# Antibody mutations against a putative sterol carrier protein

The target is a putative sterol carrier protein from Flammeovirgaceae.

Target sequence: MENVTVEEIMKSYQVRFLKDKAEGKTLCIQFDISGEGGKAFTLQIQNGTLETIEGLEGNADCVMSATAENYIQLETGVLNPVTAMFTGKVKASNMLKVTEFTSLFRGFVSVKNEGLI

Starting antibody Fv, numbered sequentially along each chain: VH: DVQLQESGPSLVKPSQTLSLTCSVTGDSITRQLWSWIRKFPGNRLEYMGFVFNEKKYLYNPSLKSRISITRDTSKNQYYLDLNSVTTEDTATYYCANQDGDYWGQGTLVTVSA VL: DIVLTQSPATLSVTPGNSVSLSCRASQSVDDNLHWYQQKSHESPRLLIKYVFIRVSGIPSRFSGSGSGTDFTLSINSVETEDFGMYFCQQSTFFQTTFGGGTKLEIK

Modelled complex:
């Protein structure tokens, strides 16, 4: 995975979204991605729909924080999620909500490997 | 280049505590999560747990309060203590980083009367 | 607990032929599935992480595929150095488990 950007990952969530699993769910996750190439954005899930919003919008169920480098490494499989969380390279304000969030999406590497993005 | 080496007894009696040391060279132990894994006779692998520091660690629930994984940053070592062993704890014990890139050579521990 | 079931338990192959090793999870592990090789008297060696990502130094004849619950390690044109044990491992929900292994042996 070369030259992956935060923008590319942010846009990938629409392709990765598992609509059927999100029926009846409401979830707001804010991503505060800092440093060179970082950006802030919000994923709002509402009853099987996904909206991507630039900036830290709404009442978040969880805020994910990382540098752009660490976030890209996490999403591309370079950085182990367990290592990321326990070392503090990626921070989450509510781990139960992170688990719920990840269950509603396919992995970035998987969809890229299938040519869908 | 990171290297790991297990050390400790090769024979432990039932009901005693099995204590092993992993010596790490080539990197500071404070930079990673460090794990213990064991391989039973019959080639079954069991993940035992990891340590990052005194507050951040995770153990296999099947080992409950029998297990403790600790570190000593001044010696660049981390440790396994497994209490109240039985013959079912006979295995080859490996230290490894959590990412799985670096492994020790393994040490056979036999639990026998 | 997440159980990983590997099949077959033993796979006999003539060098030069290709093989596929199966790993099935008792529940979805998404892409959190990794493959290790362990030769006799050696420590486990990480081959592939996150289903698809070959670790630096691993030959291109090794590849992974699958998602969710069904995963495959493929070895294209098996070489004599490839014989040994192969394990899958998952690390989701701060739970790490290994499969029972597949022994790859010369036919």

None of these binders has been made or tested; all structures and binding effects are predictions.

## Design 1: light Y50F and light F94E

Light Tyr50, in CDR-L2, rests against target Gly77 and Pro81. Light Phe94, in CDR-L3, has no stable contact. Are these mutations bad news for binding?

Prediction: Neither good nor bad, so the starting design stays. Phe50 keeps the tyrosine's contacts and adds target Asn80, while Glu94 makes no lasting contact. The tyrosine hydroxyl seems dispensable.

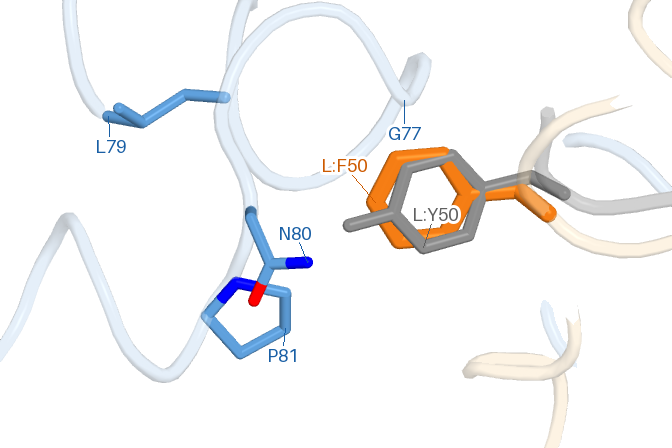
Light Y50F beside target Gly77, Asn80 and Pro81, with the old side chain gray, the new one orange and target residues blue. Here and below, any dashes link polar atoms that lie close in one sampled model; a bond that most other predictions lack is treated as absent in the text.

## Design 2: heavy F50L and light F94G

Heavy Phe50, in CDR-H2, covers target Val82 and Phe86; light Phe94 has no regular partner. Does binding drop with these mutations?

Prediction: Yes, it drops. Leu50 reaches only Phe86, Gly94 just grazes Val82, and heavy Asp99 loses its hydrogen bond to target Thr83. Leucine may cover this hydrophobic patch too sparsely, though glycine could also loosen CDR-L3.

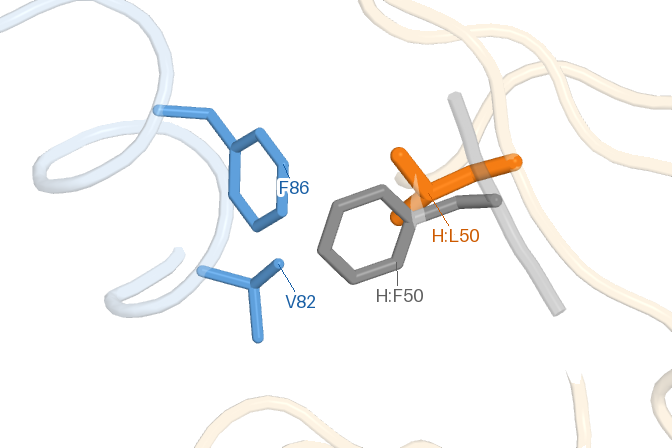
Heavy F50L beside target Val82 and Phe86.

## Design 3: heavy L33Y and light I53L

Heavy Leu33, in CDR-H1, sits against target Val82, Thr83 and Phe86. Light Ile53, in CDR-L2, touches target Val109. Does this variant bind less well than the best design so far?

Prediction: Yes, far less well. The complex cannot be modelled reliably, so its contacts offer no explanation. Tyrosine may be too bulky here.

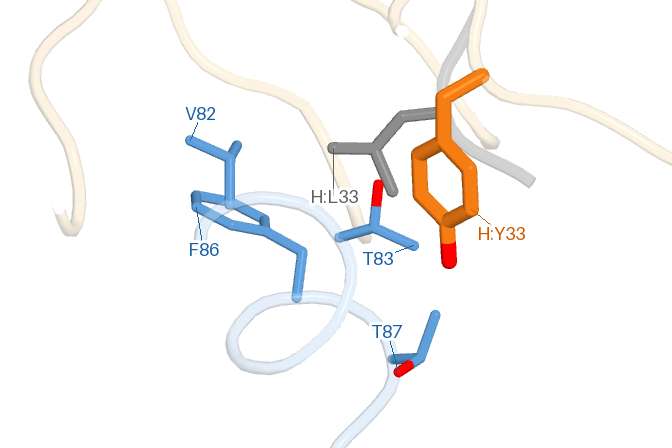
Heavy L33Y with target Val82, Thr83 and Phe86.

## Design 4: heavy K56D and light I53V

Heavy Lys56, in CDR-H2, lies against target Phe86 and hydrogen-bonds to its backbone. Light Ile53 meets target Val109. Do these mutations improve the fit?

Prediction: No, binding worsens. Asp56 still touches Phe86 but loses the hydrogen bond, and Val53 only brushes target Thr76 and Val109. Both side chains are shorter, so lost reach is a plausible cause.

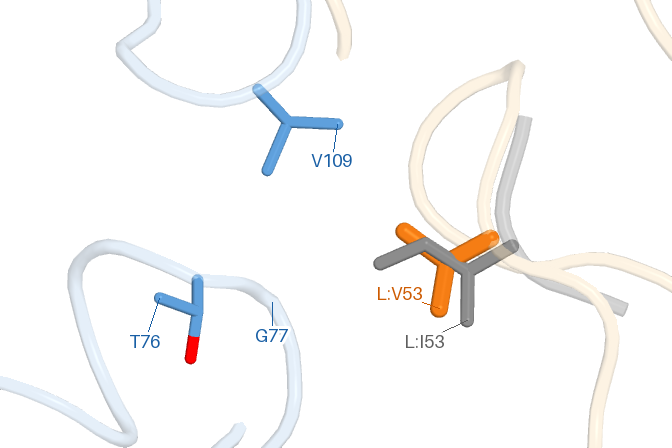
Light I53V near target Thr76, Gly77 and Val109.

## Design 5: heavy Q98V and light Y50K

Heavy Gln98, in CDR-H3, skims target Asn80, Val82 and Thr83. Light Tyr50 contacts target Gly77 and Pro81. Do these mutations affect binding at all?

Prediction: Yes, they strengthen it, and both carry forward. Val98 skims the same residues, and Lys50 keeps only Gly77. The contacts do not explain the gain, although valine may suit its nonpolar neighbor, target Val82.

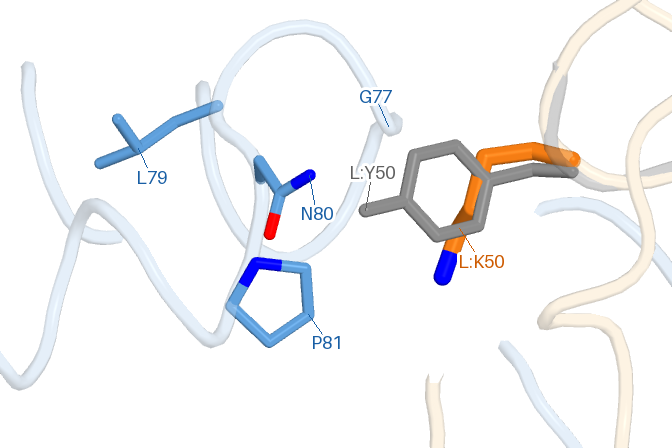
Light Y50K beside target Gly77, Asn80 and Pro81.

## Design 6: light F52Q and light S91F

Light Phe52, in CDR-L2, now covers target Val109, Ser110 and Asn113. Light Ser91, in CDR-L3, grazes target Val82. With these mutations, does the binder hold on any differently?

Prediction: Yes, its hold is much weaker. Gln52 hydrogen-bonds to Asn113 but leaves Ser110, and Phe91 presses against target Asn80 and Pro81. Reduced nonpolar cover at 52 or crowding at 91 could outweigh the new contacts.

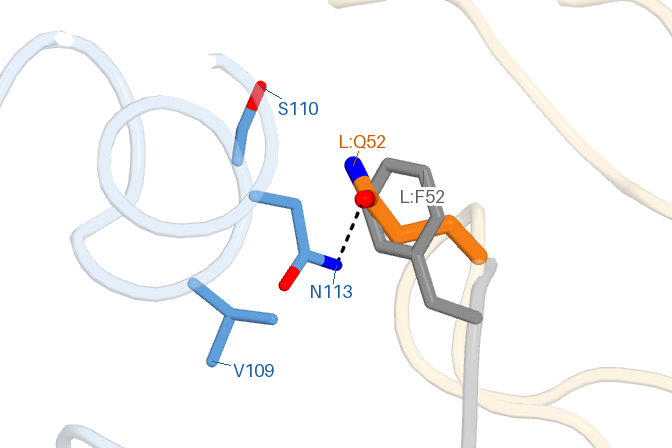
Light F52Q with target Val109, Ser110 and Asn113.

## Design 7: heavy K56Y and light S91Y

Heavy Lys56 touches target Phe86 and bonds to its backbone; light Ser91 is just within reach of target Val82. Is this pair bad news for binding?

Prediction: Yes, very bad news. Tyr56 keeps the packing without the hydrogen bond. Tyr91 meets target Asn80 and Pro81, hydrogen-bonding to Asn80. Both rings at light 91 accompany large losses, suggesting too little room, though neither is tested alone.

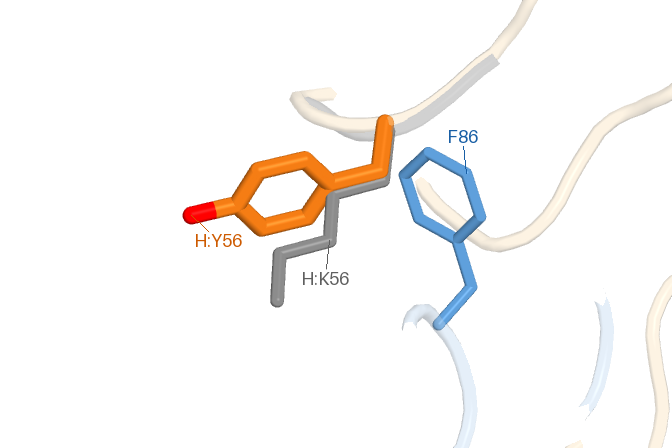
Heavy K56Y beside target Phe86, with the old binder overlaid on the new pose.

## Design 8: heavy L33H and heavy V98Q

Heavy Leu33 contacts target Val82, Thr83 and Phe86, while heavy Val98 lightly touches Asn80, Val82 and Thr83. Does binding fall with these mutations?

Prediction: Yes, steeply, and no dependable pose emerges. The starting design keeps its pose with Gln98, so suspicion falls on His33, a polar ring facing a largely hydrophobic patch.

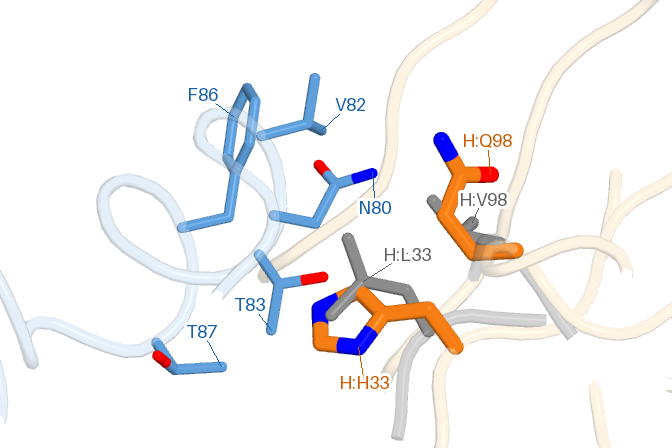
Heavy L33H and heavy V98Q around target Asn80, Val82, Thr83 and Phe86.

## Design 9: heavy L33M and heavy F52L

Heavy Leu33 meets target Val82, Thr83 and Phe86. Heavy Phe52, in CDR-H2, lies over Phe86 and Thr87. Is this variant weaker than the best design so far?

Prediction: Yes, much weaker. Met33 trades Val82 for Thr87, Leu52 loses Phe86, and the bond from heavy Asp99 to target Thr83 disappears. Hydrophobicity alone seems insufficient here; shape probably matters too.

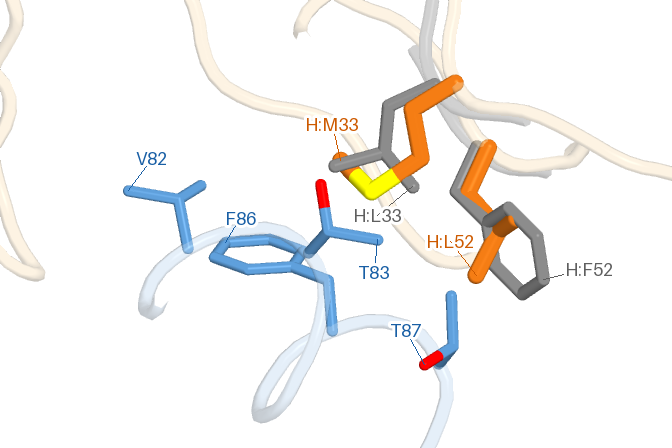
Heavy L33M and heavy F52L beside target Val82, Thr83, Phe86 and Thr87.

## Design 10: heavy L33I and light F52R

Heavy Leu33 rests on target Val82, Thr83 and Phe86, and light Phe52 on Val109, Ser110 and Asn113. Do these mutations make the surfaces more complementary?

Prediction: No, binding worsens greatly. Ile33 keeps leucine's partners, whereas Arg52 retains only Asn113. That points toward the charged arginine leaving Val109 and Ser110, although isoleucine's branching may also matter.

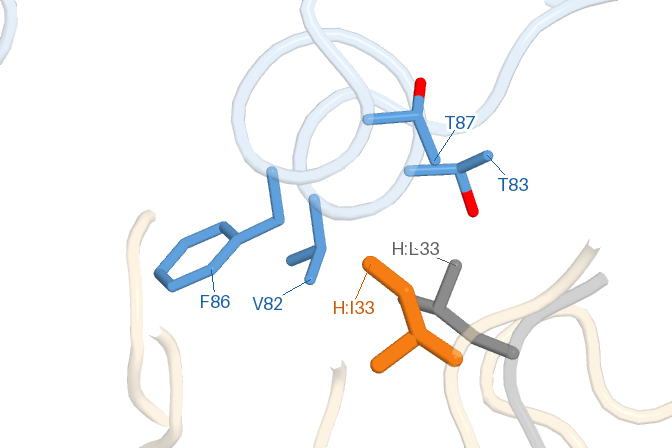
Heavy L33I against target Val82, Thr83 and Phe86.

## Design 11: light F52L and light F93L

Light Phe52 spans target Val109, Ser110 and Asn113. Light Phe93, in CDR-L3, only brushes target Thr99. Do these mutations do anything to binding?

Prediction: Yes, they strengthen it, and both are kept. Leu52 holds just Ser110, but Leu93 nestles against target Val82, Met85 and Met95. Light Lys49, in the framework, regains a hydrogen bond to the backbone of target Gly77. Leucine's fit among the methionines is a likely contributor.

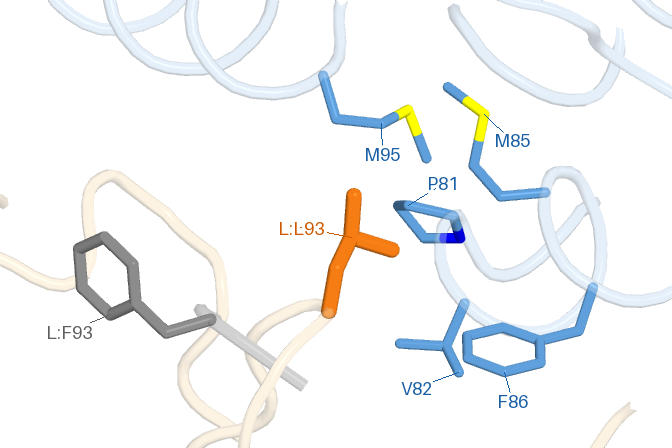
Light F93L near target Val82, Met85 and Met95, with the old binder overlaid on the new pose.

## Design 12: heavy L33P and light S91Q

Heavy Leu33 still touches target Val82, Thr83 and Phe86, and light Ser91 skims Val82. Does swapping in these mutations change the binder's hold?

Prediction: Yes, it holds on better, and both carry forward. Pro33 touches only Thr83, while Gln91 hydrogen-bonds to target Asn80 and lies against Val82. Heavy Phe52, Val98 and Asp99 gain contacts, though heavy Lys56 loses its backbone bond. Compact proline may let its neighbors approach, and glutamine offers polar reach without a ring's bulk.

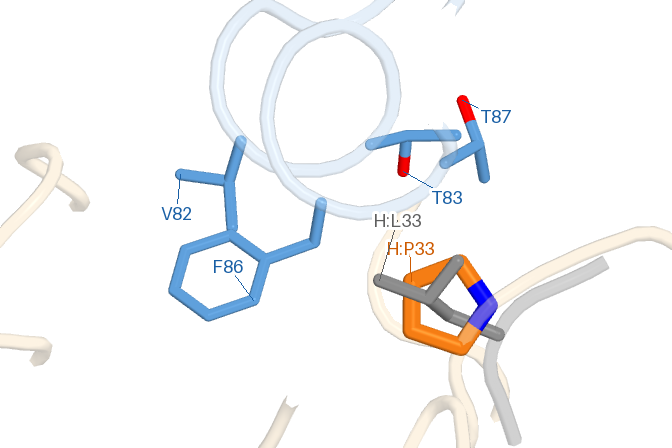
Heavy L33P beside target Val82, Thr83 and Phe86.

## Design 13: light L52S and light Q91E

Light Leu52 now contacts target Val109 and Ser110. Light Gln91 bonds to target Asn80 and touches Val82. Do these mutations spell trouble for binding?

Prediction: Yes, it weakens. Ser52 exchanges its packing for a hydrogen bond to target Asn113, and Glu91 keeps glutamine's contacts. Lost nonpolar cover would match the other polar residues at light 52, but partly burying a charge at 91 could also cost.

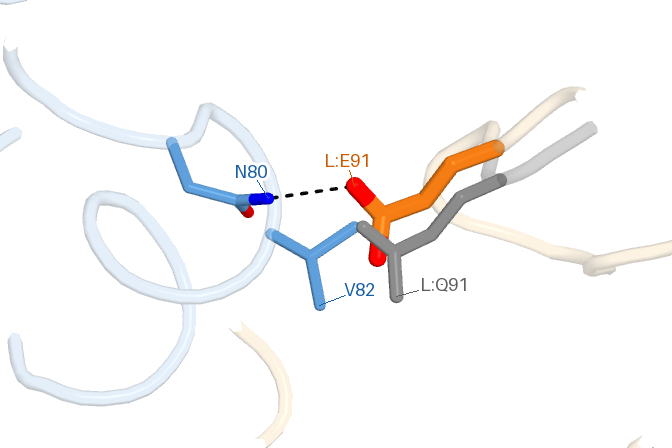
Light Q91E with target Asn80 and Val82.

## Design 14: heavy F52Y and heavy V98T

Heavy Phe52 covers target Phe86 and Thr87, and heavy Val98 rests on Val82. Does binding drop in this variant?

Prediction: No, it holds about steady, and the best design so far stays. Tyr52 keeps both partners, while Thr98 grazes target Asn80 and Val82. Each mutation roughly preserves shape, which probably explains the tolerance.

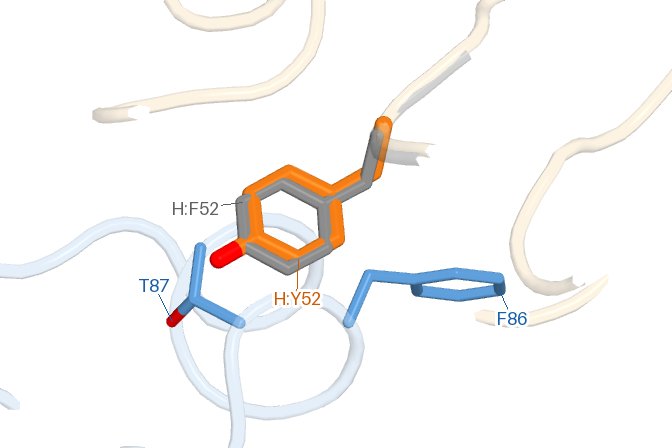
Heavy F52Y over target Phe86 and Thr87.

## Design 15: heavy V98S and light L93F

Heavy Val98 touches target Val82; light Leu93 sits among Val82, Met85 and Met95. Does this variant bind less well than the best design so far?

Prediction: Yes, far less well. Ser98 has no stable contact. Phe93 keeps leucine's partners and adds target Pro81, but light Phe94 loses Met95. Serine may leave a gap, or the larger ring may displace CDR-L3.

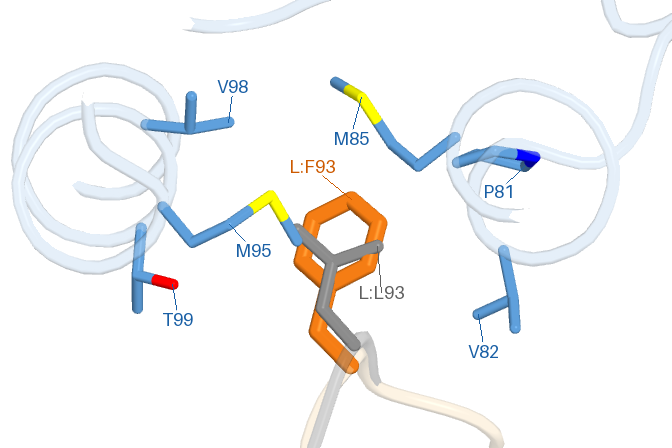
Light L93F among target Pro81, Val82, Met85 and Met95.

## The overall best

Design 12 is the best, with a confidently modelled interface and far better predicted binding than the start. It carries heavy L33P and Q98V, and light Y50K, F52L, S91Q and F93L.

Final sequence: VH: DVQLQESGPSLVKPSQTLSLTCSVTGDSITRQPWSWIRKFPGNRLEYMGFVFNEKKYLYNPSLKSRISITRDTSKNQYYLDLNSVTTEDTATYYCANVDGDYWGQGTLVTVSA VL: DIVLTQSPATLSVTPGNSVSLSCRASQSVDDNLHWYQQKSHESPRLLIKKVLIRVSGIPSRFSGSGSGTDFTLSINSVETEDFGMYFCQQQTLFQTTFGGGTKLEIK

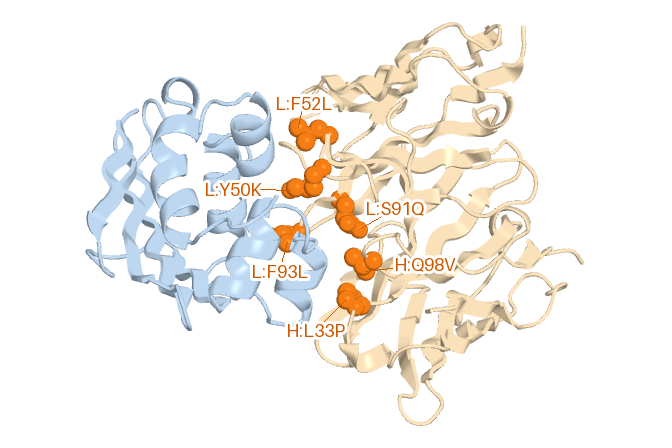
The final complex, with the target pale blue, the binder pale orange and side chains that differ from the start as orange spheres.

## What this target wants

Because mutations come in pairs, each preference is an inference. The predictions favor close nonpolar packing on the target helix bearing Val82, Thr83, Met85, Phe86 and Thr87. That means aromatic rings at heavy 50 and 52, compact proline at heavy 33, and valine or similarly shaped threonine at heavy 98. Leucine at light 93 reaches Met85 and Met95, while light Phe94 covers target Met95, Leu96 and Thr99. Nonpolar residues at light 52 and 53 suit target Val109.

Hydrogen bonds complete the modelled interface: light Gln91 to target Asn80, heavy Asp99 to Thr83, light Lys49 to the Gly77 backbone, and light Asp30 to Thr102. Lysine is also favored at heavy 56, beside target Phe86.

The predictions argue against rings at heavy 33 or light 91, polar or charged residues at light 52, leucine at heavy 50 or 52, and serine at heavy 98. Extra contacts alone do not guarantee better predicted binding.